Biochemist: The target is tomato eukaryotic translation initiation factor 5A-1, with this sequence: MSDEEHHFESKADAGASKTYPQQAGTIRKGGHIVIKNRPCKVVEVSTSKTGKHGHAKCHFVAIDIFTGKKLEDIVPSSHNCDVPHVNRTDYQLIDISEDGFVSLLTENGNTKDDLRLPTDDTLLAQVKDGFAEGKDLVLSVMSAMGEEQICGIKDIGPK

The starting design is a 78-residue minibinder: SPNFSAAQQAEIDAEAQQVFAEAVKIRREKPYEKEFREHGKEIRGIIRDIMYAERARDYRRVLELLERLERVMREVRQ

Predicted structure:
């Protein structure tokens, strides 16, 4: 059972924190932020001052990187937000099981077989059809905060 | 039932892991080399068969397949 988030590169990284603190005022579009315990990618940031005391607040509009749902948060500019460690790891596709799981080969030679085929229809078709055709496929897996999802595909054999 | 102790099975699983890591390294370093492309489907198929043999605890077959895999990989490195 391998549902821990890590890159299989270094033993020193096995216990690393899932998030790190960063001041809200320094988080930019394209960065990441935790909202309602979800790892999100920031798509808009606006800053405003309220009242005569000049306390700036950041308004984040972000997209949950796994579900695609829009989430928003308003945080004082000087406060820390949690920022997720977001990782993308490439794996060789070895097998697709009859019950819809993929077998992947990690960089360290471990097999990873706990992920389902993607639910996005286009990506699903690319994976299944490419595998059936015997293509040499690499799947990209995004991971953050204890979740993983197949998010991309590369055919690294001849076209 | 297999004639391999739990310690022997763990040792063979570790050997398989090391060979699998080498296969990934070769692919990462030579993703478009002709030799890897010609043998890549065979390499993936052998790795799949090893995975199934490990699940079935058929360690005689795991060892046979590892020998075959290592042979194919040597050809790719040449």

Where does it sit?

Structural biologist: Its first two helices lie against the target's strands and loops. The target offers hydrophobic I94 and L105, acidic D95, E107, D113 and D136, a polar loop around N108, and a tail around I156. All structures and binding effects here are computed, and none is measured.

Biochemist: In round one, does the binder swap Q17H do anything to binding at all?

Structural biologist: Not really, it's predicted to be neutral. On helix 1, glutamine hydrogen-bonds to target N110 and the backbone of N108. Histidine bonds to the target's G109 backbone instead, which may compensate. The start remains our running best, the parent sequence.

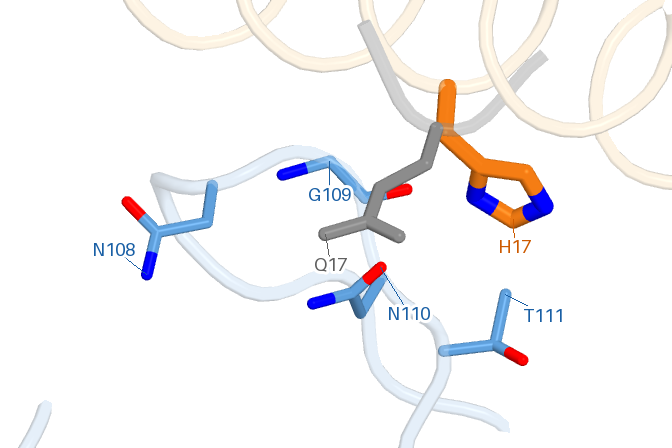
Q17H is shown by target N108, G109, N110 and T111, with the old side chain gray, the new one orange and target residues blue. Dashes in these pictures mark polar contacts in a single prediction; the discussion ignores those that don't recur across predictions.

Biochemist: Might P31I make this a weaker binder?

Structural biologist: Yes, weaker in the prediction, so it's dropped. Proline, at the end of helix 1, only grazes target I156. Isoleucine rests against I156 and G157, but binder R27 loses target Q92 and I156, and binder R44 loses its hydrogen bond to target G134. Extra bulk here may displace other contacts.

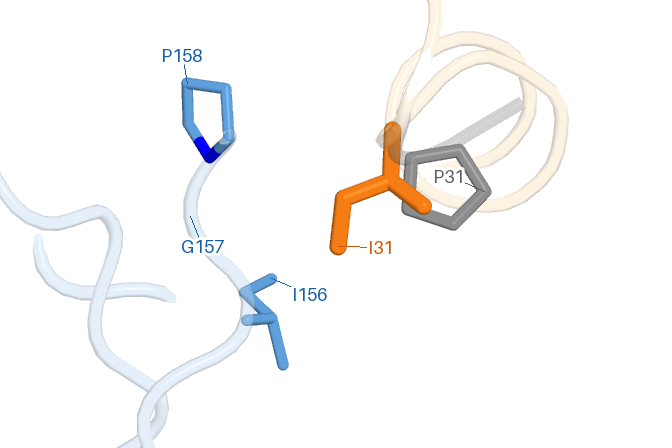
P31I is shown by target I156, G157 and P158, with the old binder overlaid on the new pose.

Biochemist: What's the verdict on F20S with M51L?

Structural biologist: Unfavourable, with far weaker predicted binding. In the parent sequence, F20 on helix 1 covers target L105, G109 and T111, while M51 on helix 2 also meets T111. The variant can't be placed reliably, and this round can't separate the swaps.

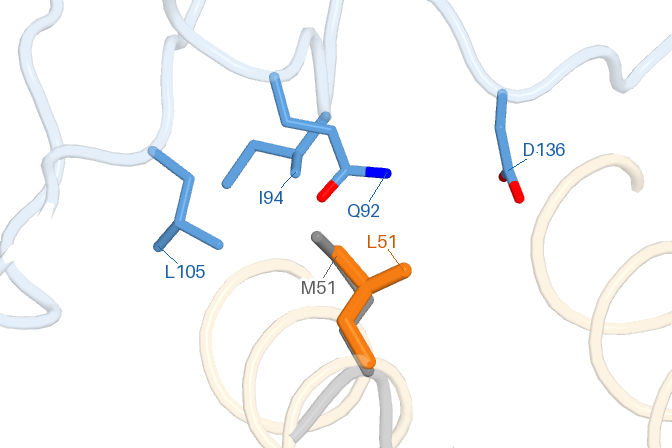
M51L is shown with target Q92, I94, L105 and D136, the old binder overlaid on the new pose.

Biochemist: Do P31A and K34P do anything to binding?

Structural biologist: Yes, they're predicted to strengthen it, and both join the parent sequence. A31 skims the target's tail. At the start of helix 2, K34 has no lasting contact, whereas P34 brushes target P158. Binder K41 gains target G134, though binder R37 leaves P158. These small shifts explain little. Proline often suits a helix's first turn, but neither swap is isolated.

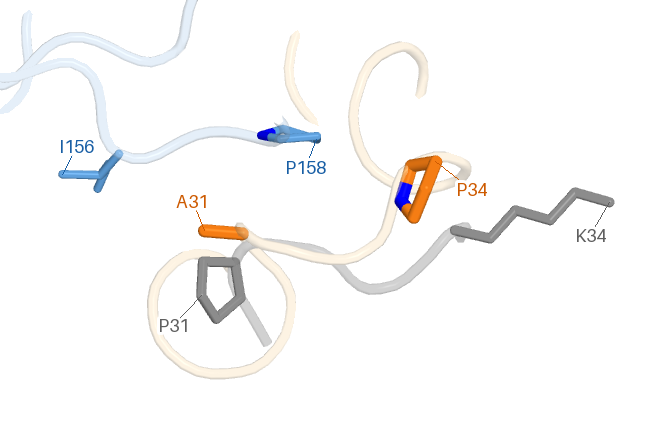
P31A and K34P are shown by target I156 and P158, with the old binder overlaid on the new pose.

Biochemist: Does F20S alone make the binder weaker?

Structural biologist: Yes, far weaker by prediction, with no trustworthy placement on the target. Small, polar serine presumably can't replace the ring's hydrophobic cover over target L105. This swap does that damage without M51L, and F20 stays.

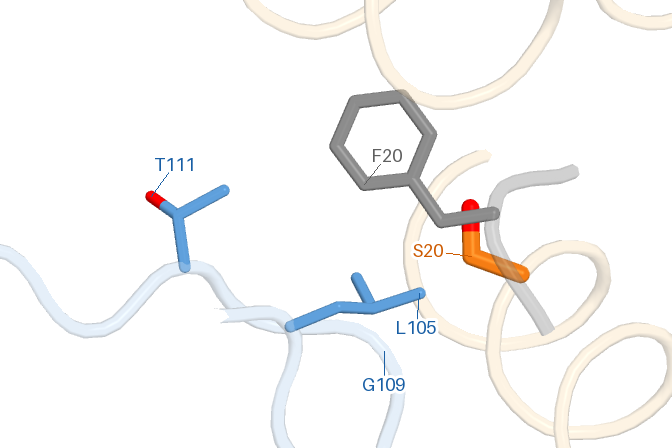
F20S is shown with target L105, G109 and T111.

Biochemist: What's the verdict on P34Y with R44L?

Structural biologist: Unfavourable: computed binding is much weaker. On helix 2, leucine keeps arginine's contact with target I94 but can't hydrogen-bond to the G134 backbone. Y34 merely brushes target K159, in place of P158. Binder Q17 and F20 lose contacts too, so the disturbance seems to spread. Neither swap is kept.

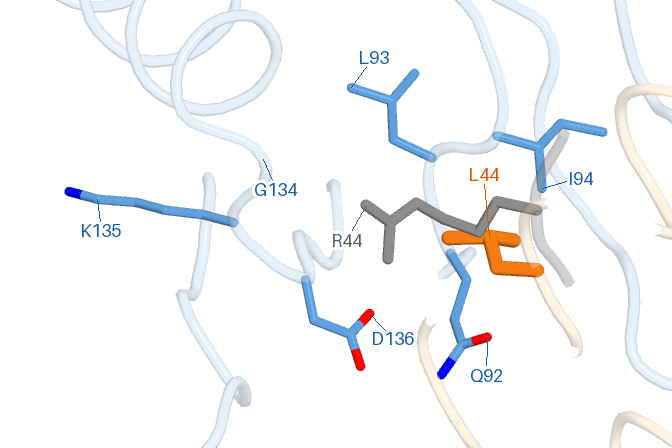
R44L is shown among target residues including I94, G134 and D136.

Biochemist: Do R28N and I47L change binding at all?

Structural biologist: Not really, the pair is modelled as neutral and isn't carried forward. On helix 1, N28 trades arginine's salt bridge with target E107 for a hydrogen bond to Q92. On helix 2, L47 keeps target I94 and adds L105. Gains and losses may cancel.

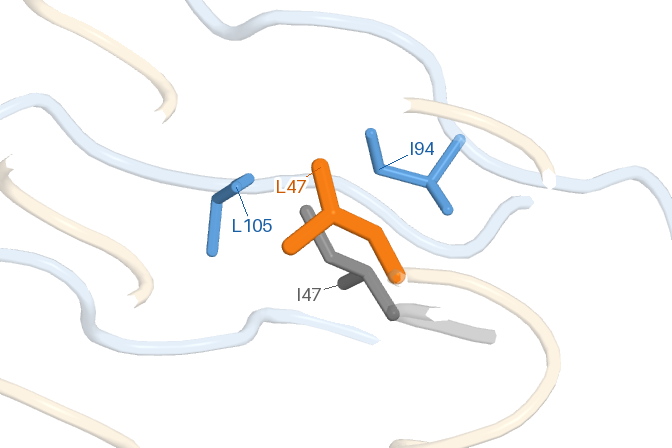
I47L is shown by target I94 and L105.

Biochemist: I wonder whether Q17Y with V24H makes a weaker binder.

Structural biologist: Yes, a much weaker one in the prediction. In the parent sequence, Q17 bonds to the target's N108 loop, and V24 on helix 1 sits against target L105 and E107. Larger rings might crowd that surface, but the variant's position is too uncertain to tell.

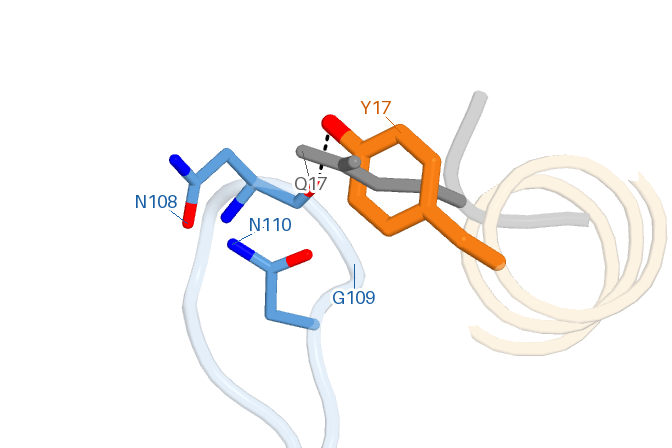
Q17Y is shown with target N108, G109 and N110.

Biochemist: What's the verdict on R27M with R55K?

Structural biologist: Favourable: predicted binding improves, and both enter the parent sequence. On helix 1, M27 keeps target Q92 but gives up I156 and the salt bridge to D136. On helix 2, K55 preserves the bridge to target D113, and binder I47 gains target L105. Uncharged methionine may suit the edge of the hydrophobic patch, though the credit belongs to the pair.

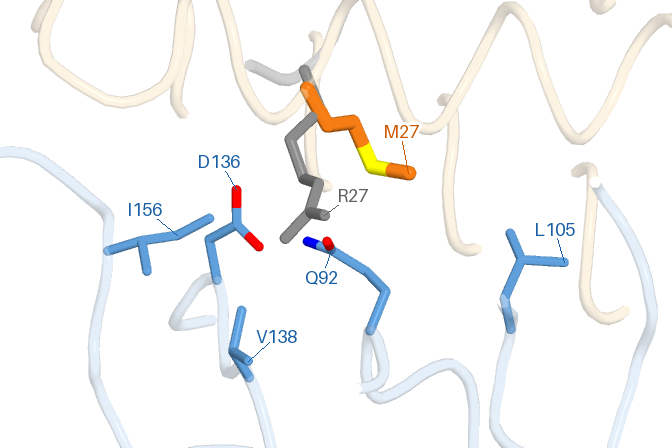
R27M is shown by target Q92, L105, D136, V138 and I156.

Biochemist: Do R37A and R44T do anything to binding?

Structural biologist: Yes, they're expected to weaken it, so both arginines stay. On helix 2, A37 loses the hydrogen bond to the target's E133 backbone. T44 still meets target I94, but loses the G134 hydrogen bond and the D136 salt bridge. The replacements probably lack the necessary reach and charge.

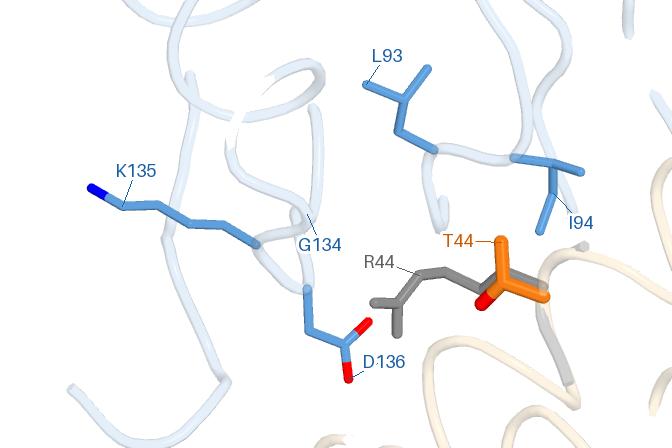
R44T is shown among target residues including I94, G134 and D136.

Biochemist: Would R48K make it a weaker binder?

Structural biologist: Not weaker, just equivalent in the prediction. This helix 2 residue still lies against target D95 but loses its salt bridge there, suggesting that the bridge adds little. The parent sequence keeps R48.

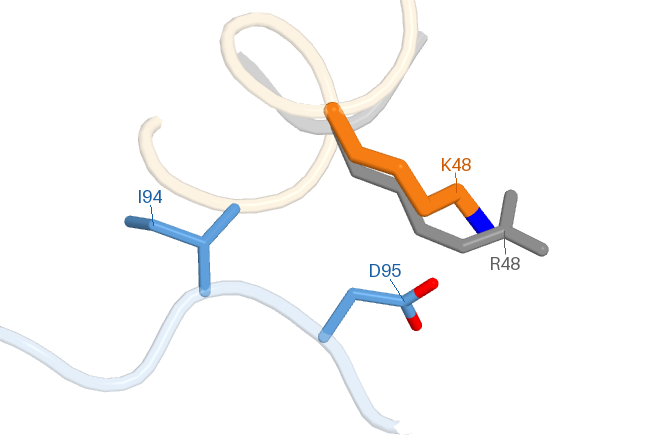
R48K is shown by target I94 and D95.

Biochemist: What's the verdict on A21N with P34Y?

Structural biologist: Neutral. Modelled binding is about unchanged, and neither is kept. On helix 1, N21 retains target N108 and adds a hydrogen bond to the E107 backbone. Y34 retains target P158 and bonds to the K159 backbone. However, binder Q17 loses its bond to target N110, and binder R28 its bridge to E107, perhaps offsetting the gains.

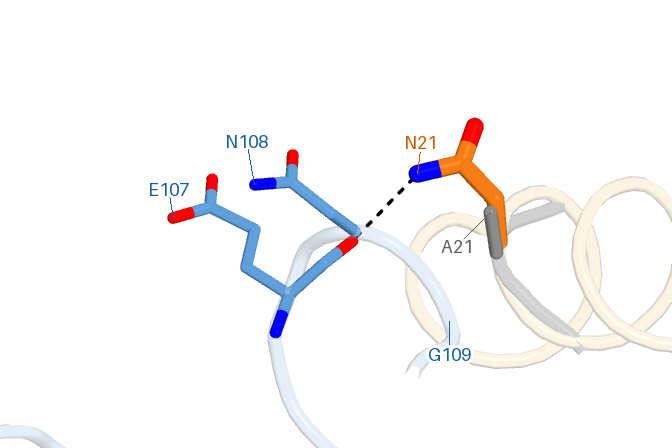
A21N is shown by target E107, N108 and G109.

Biochemist: Do Q17Y and A31L affect binding at all?

Structural biologist: Yes, they weaken predicted binding greatly. Y17 bonds to target N110, but loses the N108 backbone and meets the target's M1. L31 gives up alanine's fit against target I156 and only skims nearby residues. Binder I47 also leaves target I94 and L105, so the bulkier pair may shift the helices. The parent sequence stands.

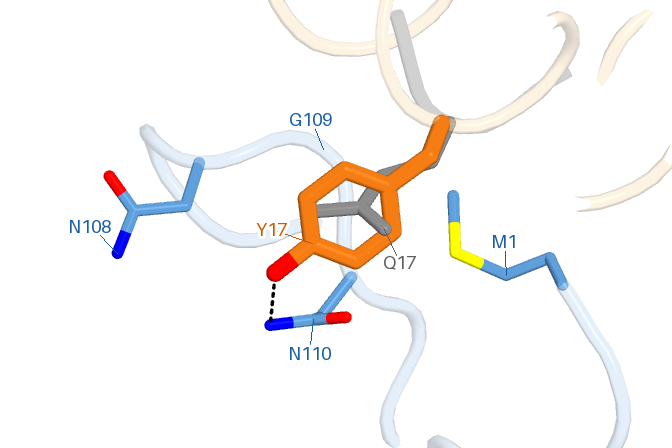
Q17Y is shown by target M1, N108, G109 and N110.

Biochemist: Can you tell me whether F20L with R37Q weakens the binder?

Structural biologist: It's no weaker, just about equal as computed, so the parent sequence holds. L20 loses target G109 and T111 but keeps L105, while Q37 loses the bond to target E133. Set beside serine, leucine suggests that hydrophobic cover of L105 matters more than an aromatic ring.

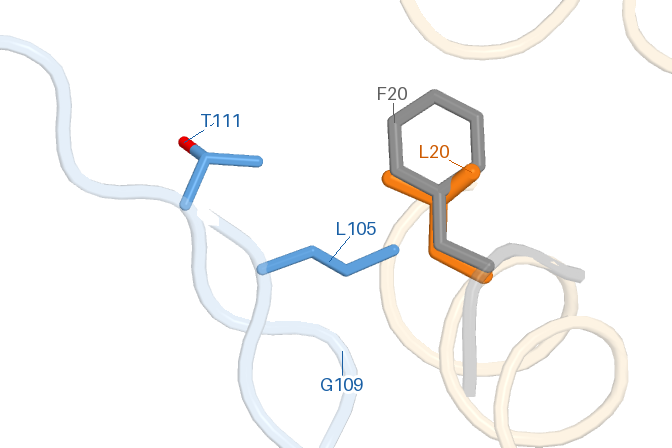
F20L is shown by target L105, G109 and T111.

Biochemist: What's the verdict on Q17S with R48W?

Structural biologist: Unfavourable, with far weaker predicted binding and no dependable arrangement of the complex. Serine may be too short for glutamine's bonds to the target's N108 loop, and tryptophan replaces the charge facing target D95 with bulk. Either could be responsible, and both are dropped.

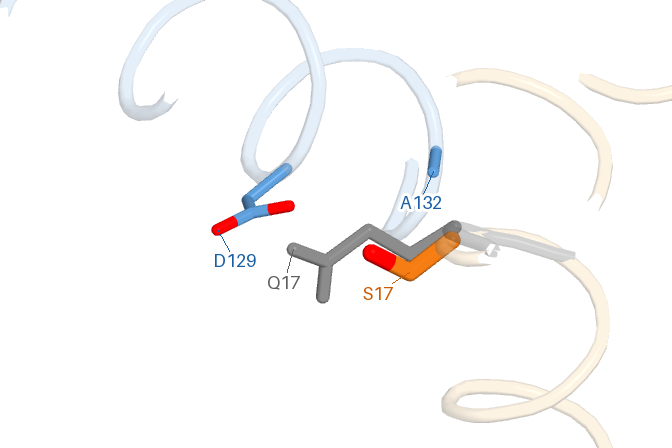
Q17S is shown with target D129 and A132, the old binder overlaid on the new pose.

Biochemist: Does Y32P do anything to binding?

Structural biologist: Yes, it slightly strengthens predicted binding and joins the parent sequence. In the loop between helices 1 and 2, tyrosine and proline alike only graze the target's tail, though binder A31 now reaches target D136. Proline may stiffen the turn; its own contacts hardly explain the gain.

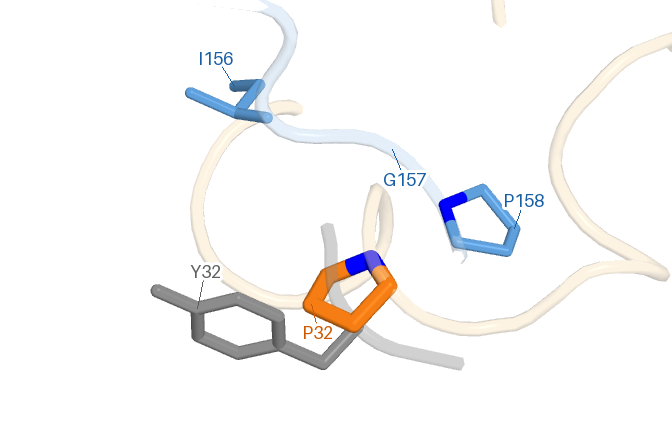
Y32P is shown by target I156, G157 and P158.

Biochemist: Might R28Y with R44I make a weaker binder?

Structural biologist: Yes, weaker as modelled, so neither is kept. Y28 gives up the salt bridge to target E107 and leans on I156. I44 retains target I94 but loses the bonds to G134 and D136. Removing both positive charges probably suits this acidic surface poorly.

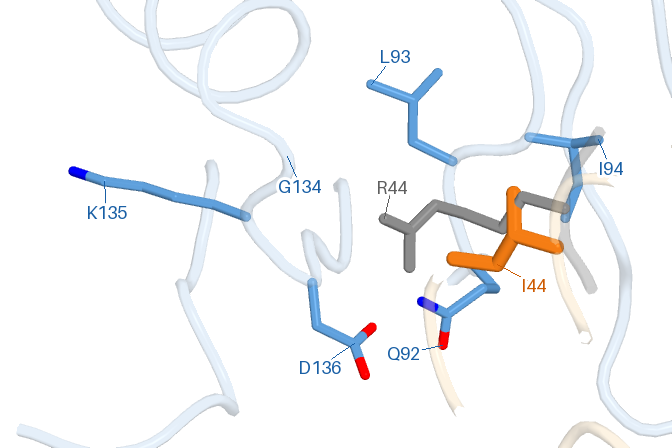
R44I is shown among target residues including I94, G134 and D136.

Biochemist: Which design ranks best overall?

Structural biologist: The one carrying R27M, P31A, Y32P, K34P and R55K. It's predicted to bind far better than the start, with a confidently modelled interface: SPNFSAAQQAEIDAEAQQVFAEAVKIMREKAPEPEFREHGKEIRGIIRDIMYAEKARDYRRVLELLERLERVMREVRQ

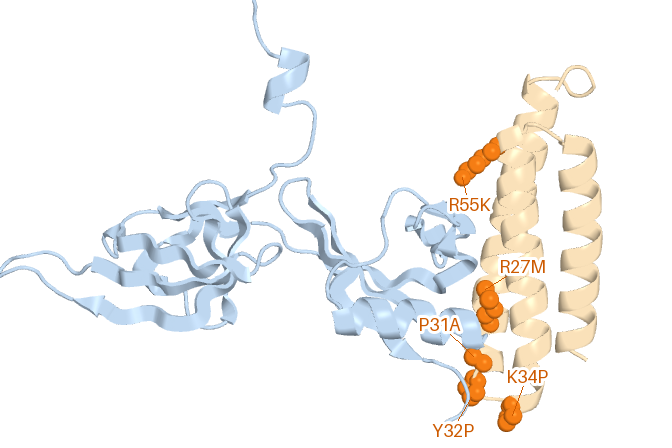
The whole final complex is shown with the target pale blue, the binder pale orange and side chains that differ from the start as orange spheres.

Biochemist: So what does this target want from a binder?

Structural biologist: The predictions favour a hydrophobic centre, with binder F20, V24, I47 and M51 covering target I94, L105 and T111. Position 20 has the clearest evidence: use phenylalanine or perhaps leucine, and avoid serine.

Around that, they favour arginine at binder position 44, spanning target I94, G134 and D136. Every replacement there ranks lower, though always alongside another swap. Binder position 17 takes glutamine or histidine to hydrogen-bond with the target's loop backbone, while pairs containing tyrosine or serine there fare badly. Arginine or lysine serves at binder positions 48 and 55, facing target D95 and D113.

Near the target's tail, they favour a binder with small A31 and prolines at 32 and 34, together with M27 against target Q92, though only P32 is tested alone. They argue against bulky residues at binder position 31, and against counting on a new hydrogen bond when it costs existing contacts.